# Nanobody variants against an Ignatzschineria STAS domain-containing protein

The target was a STAS domain-containing protein from Ignatzschineria.

Target sequence: MEKRIAEVVEEASIYQLKGCFDKFTIPEKWKQLKGQWESNPPSVIDLSGVEECDSALIALLVEAKRLSPNLAIDSIPENLVQLLELYQVKDLFS

Starting nanobody, numbered sequentially: DVQLQASGGGSVQAGGSLRLSCVASQNLSSFTIIGWYRQVPGSQRERVALIANGEAFYAGSVEGRFTISRDNAKNSIYLQMNNLKPEDSAVYYCRAHRIYQYWGQGTQVTVSS

Co-folded model of the target and the binder:
């Protein structure tokens, strides 16, 4: 079975998420990101490299928005758009 | 239901300048991200410049040479491209995004040495 991989690449406050961001990968990744984002809040989170995700990614993005109120989310996957509408939280990311 | 119409491409010699324009069918304030991407045949589309919530960001390869701007009254996004190099040759696409993303049809930029 192929391992789930979540990667984060940062350049000048733009954070690109790559791979699988779900309930199995996000807890460990969050341990790595929380302090970094508290010190250097993200300006853009780019989701174009996300291959799989679930509602845990919404929780991660909500926390990112709390730490960086002016955060913009780029390239939201279609299945995540459906979840944002279901949970009535899409305006949080506008 | 959102249309973006890109223009301003063309052929120039290295060192030259071009200004790309993109007109949106809706108010630009409806979008959190607006920007320009480019694509060379056989490669993935790459980010060139964007405005995210009022702040501009540039790819390292174009920083200092390209300037993105917007005119909300004209619902227009611009890319001023100075000191063009042959490696800047590509189809340039404008893009607008909030929850859904919308793309312009592209405009060809060709820079000859």

All structures and binding effects here are computed predictions, not measurements.

## T32D, F57N, R98K, Y100I

In the starting binder, T32 (CDR1) and R98 (CDR3) rested against target S94, and F57 (CDR2) against target I14 and S43. Y100 (CDR3) contacted target V81 and hydrogen-bonded to E85. With all four changed, the variant came out far behind in the prediction. It could not be reliably placed on the target, possibly because nonpolar contact was lost, although no change was isolated.

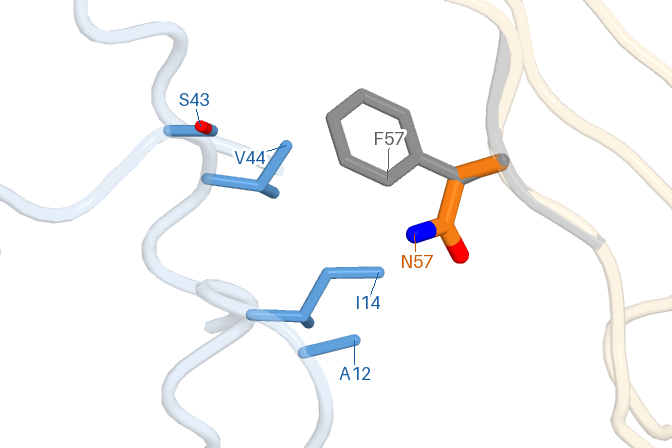
F57N overlaid on the earlier pose near target A12, I14, S43 and V44, with the old side chain gray, the new orange and target residues blue. Throughout, dashed lines are the polar contacts of just the one model drawn; the discussion ignores those that don't recur across predictions.

## T32Q, N53F

Binder T32 lay against target S94, while N53 (CDR2) hydrogen-bonded to the backbone of target N70. The predicted effect of replacing both was strongly negative. No dependable binding arrangement emerged. A phenylalanine side chain cannot form that hydrogen bond, which may have contributed.

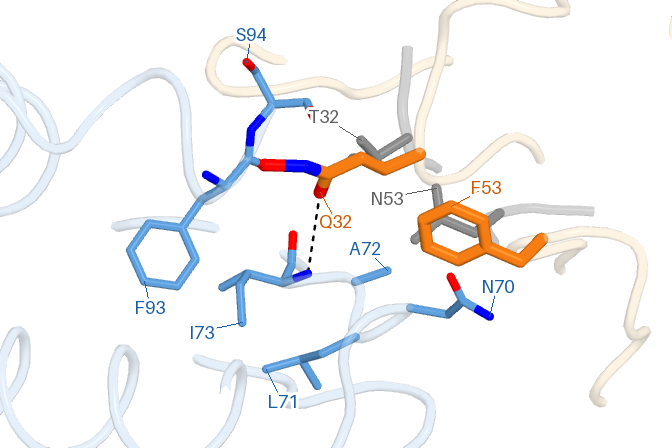
T32Q and N53F with target N70, L71, A72, I73, F93 and S94.

## L50R, N53V, H97V

Binder L50 (CDR2) grazed target D74, N53 bonded to target N70, and H97 (CDR3) contacted target D74 and S75, hydrogen-bonding to the latter's backbone. This variant fell behind the starting design in the prediction. R50 reached target I14 and formed salt bridges with D46 and D74, V53 met target S43, and V97 only brushed target I73 and D74. The added bridges apparently did not offset the lost backbone bonds and the loss of T32's contact with target S94 and F57's with S43.

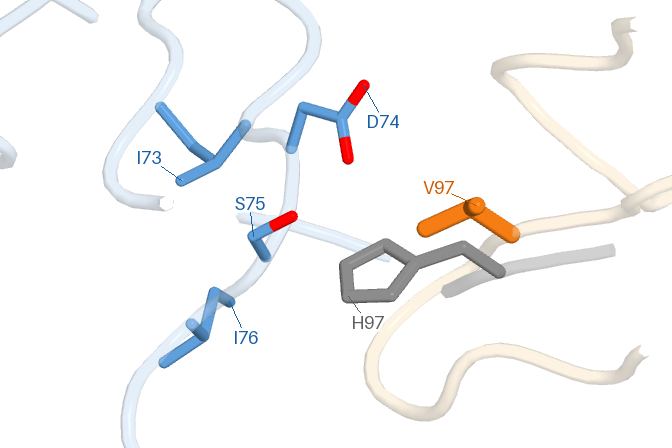
H97V beside target I73, D74, S75 and I76.

## F57I

The binder's F57 ring sat against target I14 and S43. Isoleucine came out ahead in the prediction, making this variant the incumbent, the design on which further changes were made. I57 contacted target A12 and I14, and binder E55 gained a hydrogen bond to target S43. The smaller, branched side chain probably preserved hydrophobic contact while leaving the serine accessible to a polar partner.

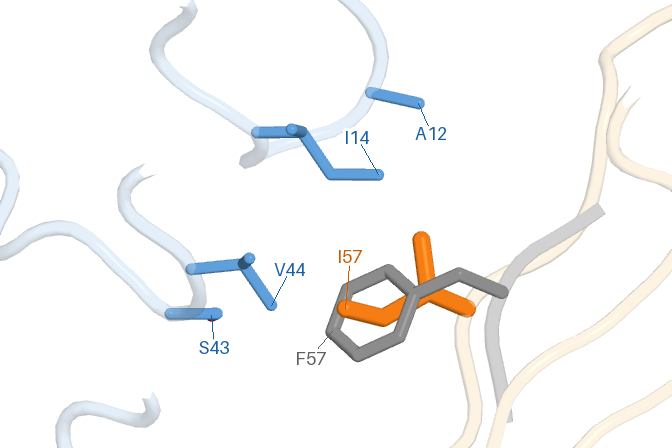
F57I with target A12, I14, S43 and V44.

## T32I, L50V, I99Y

Binder T32 touched target S94, L50 skimmed target I14, and I99 (CDR3) lay against target V81 and K90. Together the changes had a negative predicted effect and were dropped. I32 added contact with target A72 and V50 stayed peripheral, while Y99 met target K90 and S94 but not V81. The bulky tyrosine may have fitted this patch less well than an aliphatic side chain.

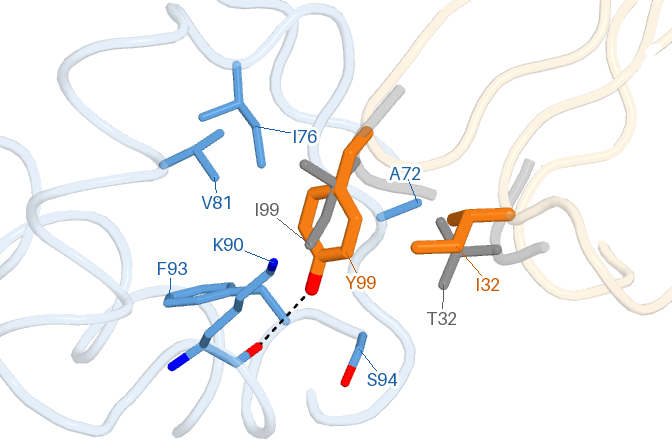
I99Y and T32I among target A72, I76, V81, K90, F93 and S94.

## R95K

R95, in the binder's CDR3, formed a salt bridge with target D74. Lysine came out about level in the prediction, so the incumbent stayed. K95 kept the bridge, suggesting that either positive side chain could serve. Elsewhere, binder Y37 gained a hydrogen bond to target D74, H97 and Y100 gained contacts with target I76 and V81 respectively, and I57 lost target A12.

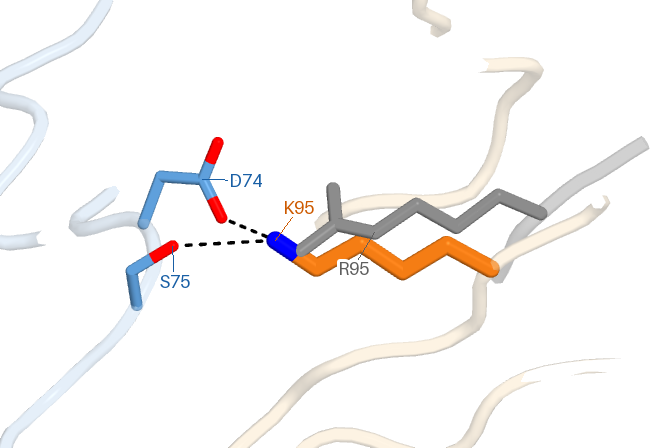
R95K beside target D74 and S75.

## E55R, I57F

In CDR2, binder E55 hydrogen-bonded to target S43, and I57 rested on target A12 and I14. The prediction put this variant behind the incumbent. R55 retained the hydrogen bond, while F57 traded target A12 for S43. Binder R47 lost contact with target I14, and CDR3 contacts shifted. Given the earlier single change at 57, restoring phenylalanine was the likelier cause.

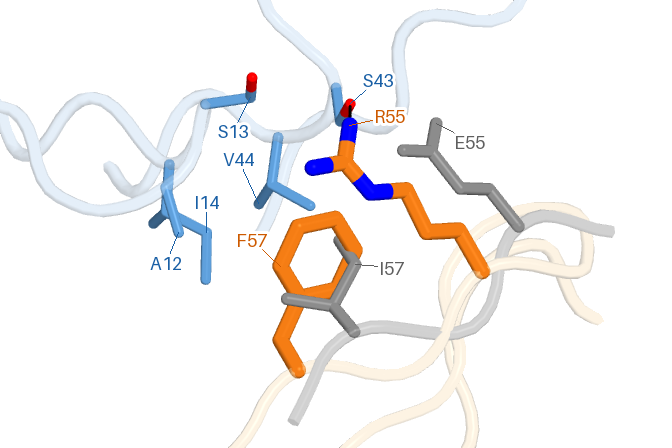
I57F and E55R with target A12, S13, I14, S43 and V44.

## I33Y, A52N, N53E, Y58I

Binder I33 (CDR1) sat against target A72 and D74. In CDR2, N53 bonded to the backbone of target N70 and L71, A52 grazed target V44 and A72, and Y58 grazed target A12. The predicted effect was large and negative. No reliable placement was found; crowding by tyrosine or disruption of the backbone bonds by glutamate could have been responsible.

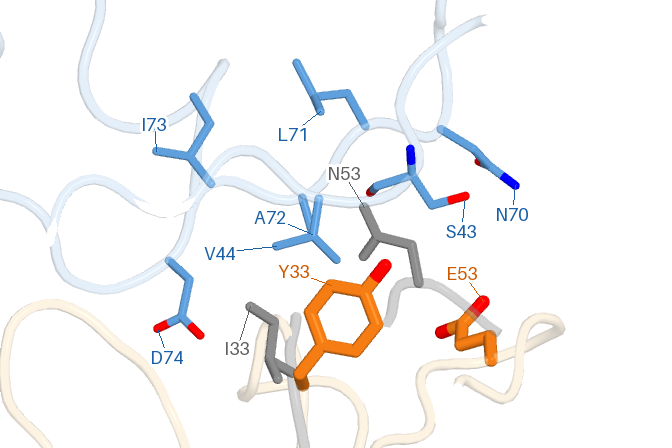
I33Y and N53E overlaid on the earlier pose, near target S43, V44 and N70 through D74.

## I33Q

Binder I33, in contact with target A72 and D74, was changed alone. Glutamine came out far behind in the prediction. The binder no longer had a well-defined position on the target, which suggested that the interface depended on compact hydrophobic packing here.

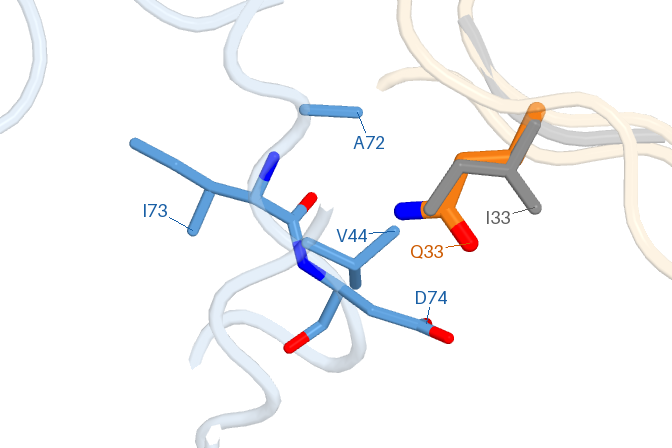
I33Q overlaid on the earlier pose, near target V44, A72, I73 and D74.

## T32V, E55K, R95K

Binder T32 touched target S94, E55 bonded to target S43, and R95 paired with target D74. The predicted effect was positive, and all three changes entered the incumbent. V32 contacted target A72 as well as S94, K55 kept its bond, and K95 kept the bridge while adding a hydrogen bond to target S75. Binder Y37 bonded to target D74, and H97 gained target I76 and a backbone bond to I73. Since R95K alone had been neutral, the benefit plausibly involved the less polar valine or the charge reversal at 55.

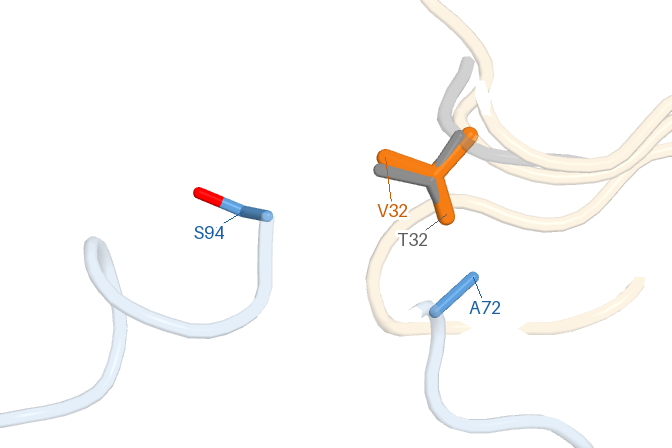
T32V with target A72 and S94.

## I57V, A59Y

Binder I57 lay on target A12 and I14, while A59 (CDR2) scarcely reached target E11. This pair finished far behind in the prediction. The modelled complex was too uncertain to assign contacts. Valine may have been too short, or tyrosine too large.

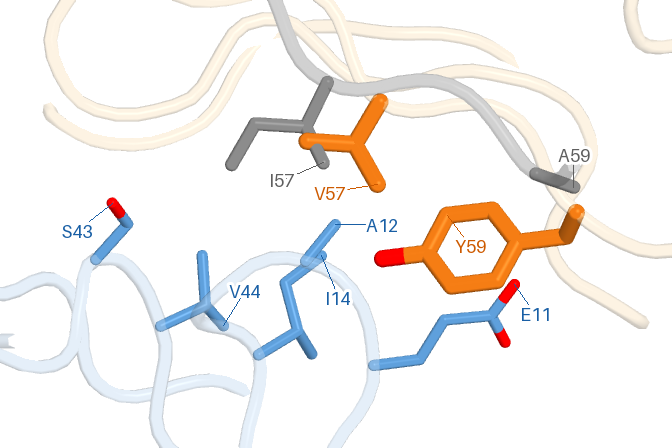
I57V and A59Y near target E11, A12, I14, S43 and V44.

## K55S, I57K

Binder K55 hydrogen-bonded to target S43, and I57 covered target A12 and I14. Changing both had a negative predicted effect. S55 made no lasting contact, and K57 retained only target I14. Binder Q101 also lost its bond to target S75, and H97 switched a backbone bond from target I73 to I76. Serine probably lacked the necessary reach, and lysine brought charge to a nonpolar patch.

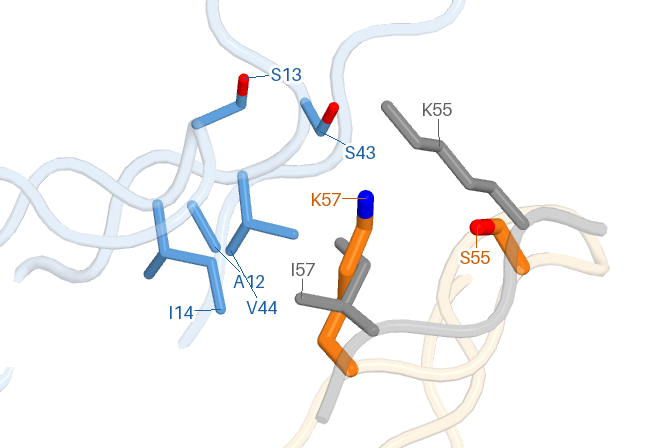
I57K and K55S with target A12, S13, I14, S43 and V44.

## L50T, I99N, Y100R

Binder I99 contacted target V81, K90 and S94, while L50 lightly touched target I14 and D74, and Y100 target E78 and V81. The variant came out far behind in the prediction. It sat differently on the target, with T50, N99 and R100 only brushing target D74, N70 and S94 respectively. Polar replacements may have removed a hydrophobic anchor in CDR3.

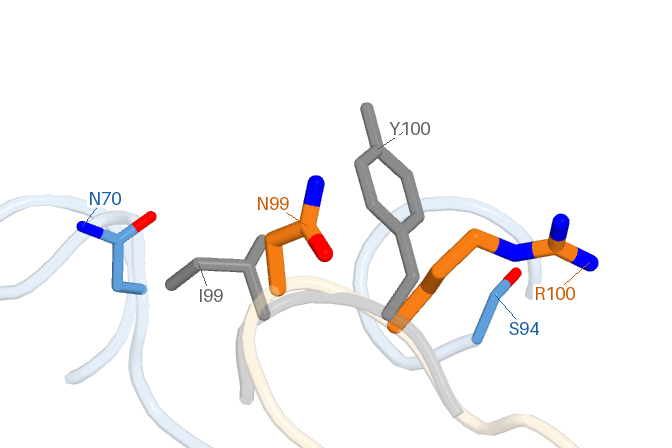
I99N and Y100R near target N70 and S94, with the old binder overlaid on the new pose.

## I99L

Binder I99 rested against target V81, K90 and S94. The predicted effect of leucine was roughly neutral, and the incumbent kept isoleucine. L99 held target K90 and S94 but not V81, suggesting some tolerance for shape among similarly sized aliphatic residues.

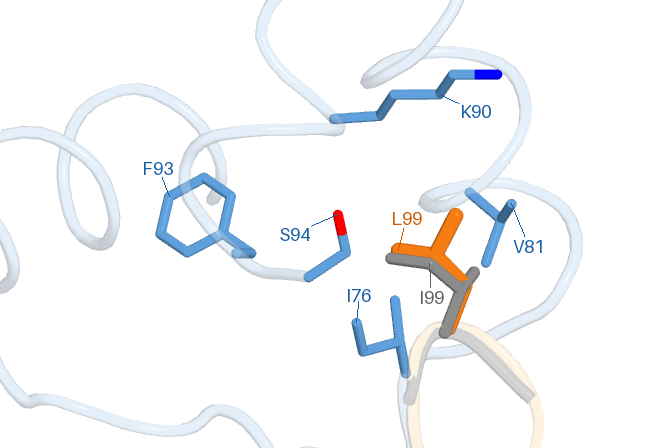
I99L among target I76, V81, K90, F93 and S94.

## N53F, H97A, Y100V, Q101L

Three of these binder residues made hydrogen bonds: N53 to the backbone of target N70, H97 to that of I73 and S75, and Q101 (CDR3) to S75. Y100 skimmed target E78 and V81. A strongly negative predicted effect followed. No credible complex formed, perhaps because so much side-chain hydrogen bonding was removed at once.

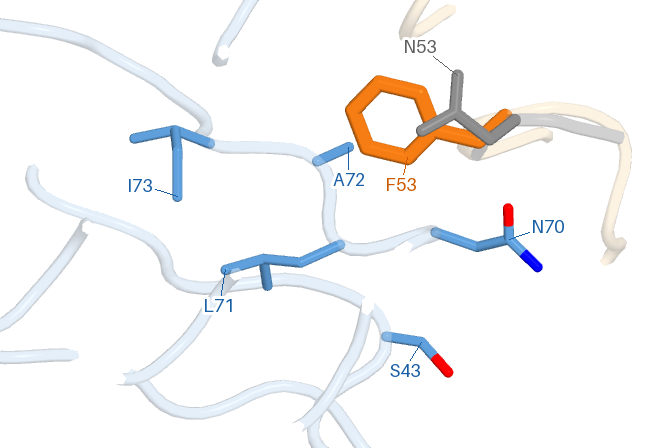
N53F overlaid on the earlier pose, near target S43 and N70 through I73.

## L50I, K95R, I99R, Y100W

Binder K95 engaged target D74 and S75, I99 contacted target V81, K90 and S94, and L50 and Y100 made marginal contacts. The prediction placed this variant far behind. The binding geometry shifted: R95 still bridged to target D74 and W100 met target S94, but R99 only grazed target K65, N70 and S94. As in the variant containing I99N, losing the hydrophobic residue at 99 was a plausible but unisolated cause.

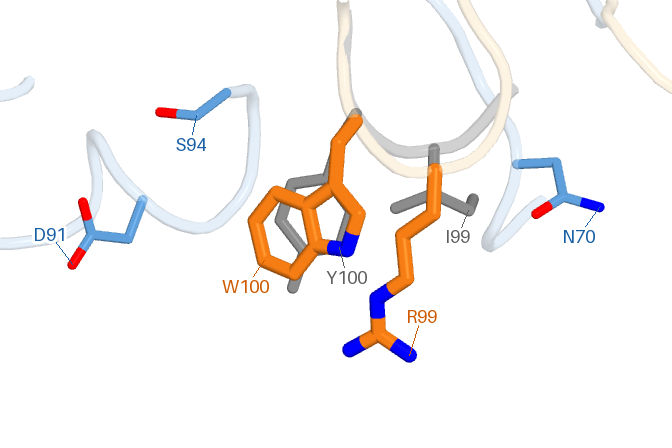
I99R and Y100W near target N70, D91 and S94, with the old binder overlaid on the new pose.

## H97V, I99L

Binder H97 bonded to the backbone of target I73 and S75 and touched D74 and I76; I99 contacted target V81, K90 and S94. The pair came out ahead in the prediction and joined the incumbent. V97 lay against target D74, and L99 against target V81 and K90. Binder I33 gained target V44, and Y100 settled onto target V81. Improved nonpolar packing may have outweighed the lost bonds. I99L alone had been neutral and H97V had appeared in an unfavorable variant, so the benefit may have depended on context.

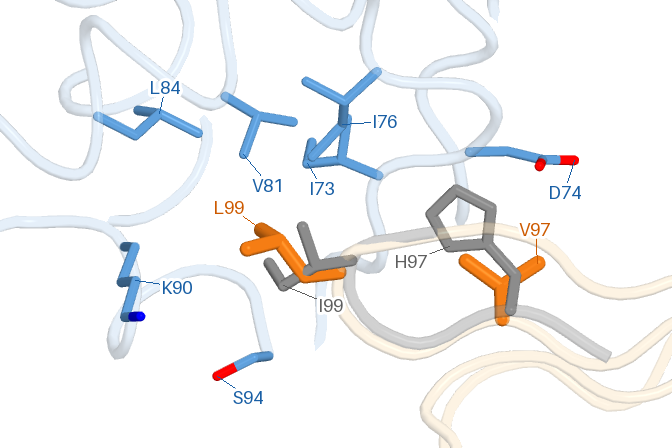
I99L and H97V with target I73, D74, I76, V81, L84, K90 and S94.

## L28I, S30I, L50I, R98N

Binder L28 and S30 (CDR1) had no persistent target contact, L50 grazed target I14, and R98 grazed target F93 and S94. The predicted effect was positive, and all four changes were kept. I28 and I30 still lacked stable contacts, I50 brushed target I14 and V44, and N98 brushed target I73. Binder L99 gained target F93, but the contacts did not clearly explain the improvement.

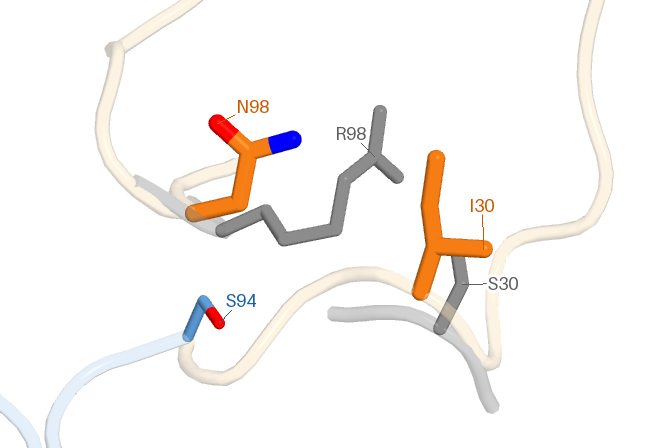
R98N and S30I with target S94.

## The final design

This last variant was the best overall and came out far ahead of the start in the prediction. It carried L28I, S30I, T32V, L50I, E55K, F57I, R95K, H97V, R98N and I99L, and its interface was modelled with confidence.

Final sequence: DVQLQASGGGSVQAGGSLRLSCVASQNISIFVIIGWYRQVPGSQRERVAIIANGKAIYAGSVEGRFTISRDNAKNSIYLQMNNLKPEDSAVYYCKAVNLYQYWGQGTQVTVSS

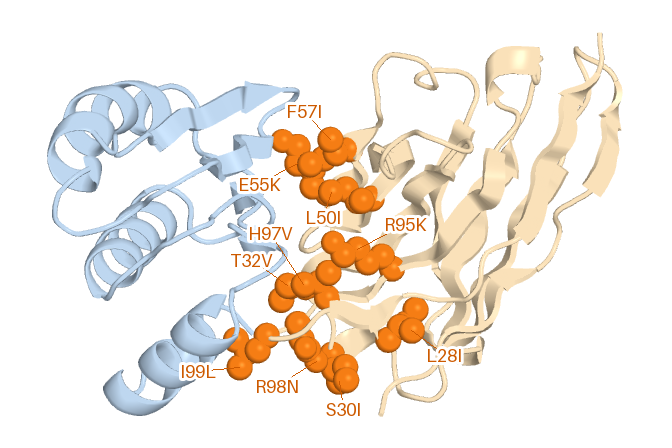
The final complex, with the target pale blue, the binder pale orange and side chains that differ from the start as orange spheres.

## What the predictions favored

The predictions favored compact aliphatic binder residues: I33 against target V44, A72 and D74, I57 against target I14, and leucine or isoleucine at 99 near target V81, K90, F93 and S94. Valines at 32 and 97 suited target A72 and D74 respectively, although only combined changes supported them.

Polar contacts completed the modelled interface. Target D74 paired with a positive residue at binder 95 and with framework Y37, and target D46 with framework R47. Binder N53 hydrogen-bonded to the backbone of target N70 and L71, K55 to target S43, and Q101 to target S75.

The clearest choices to avoid were glutamine at binder 33 and, less severely, phenylalanine at 57. Variants that replaced N53 or Y100, shortened 55 to serine, or put polar or charged residues at 57 or 99 also came out behind in the prediction, though always with other changes present.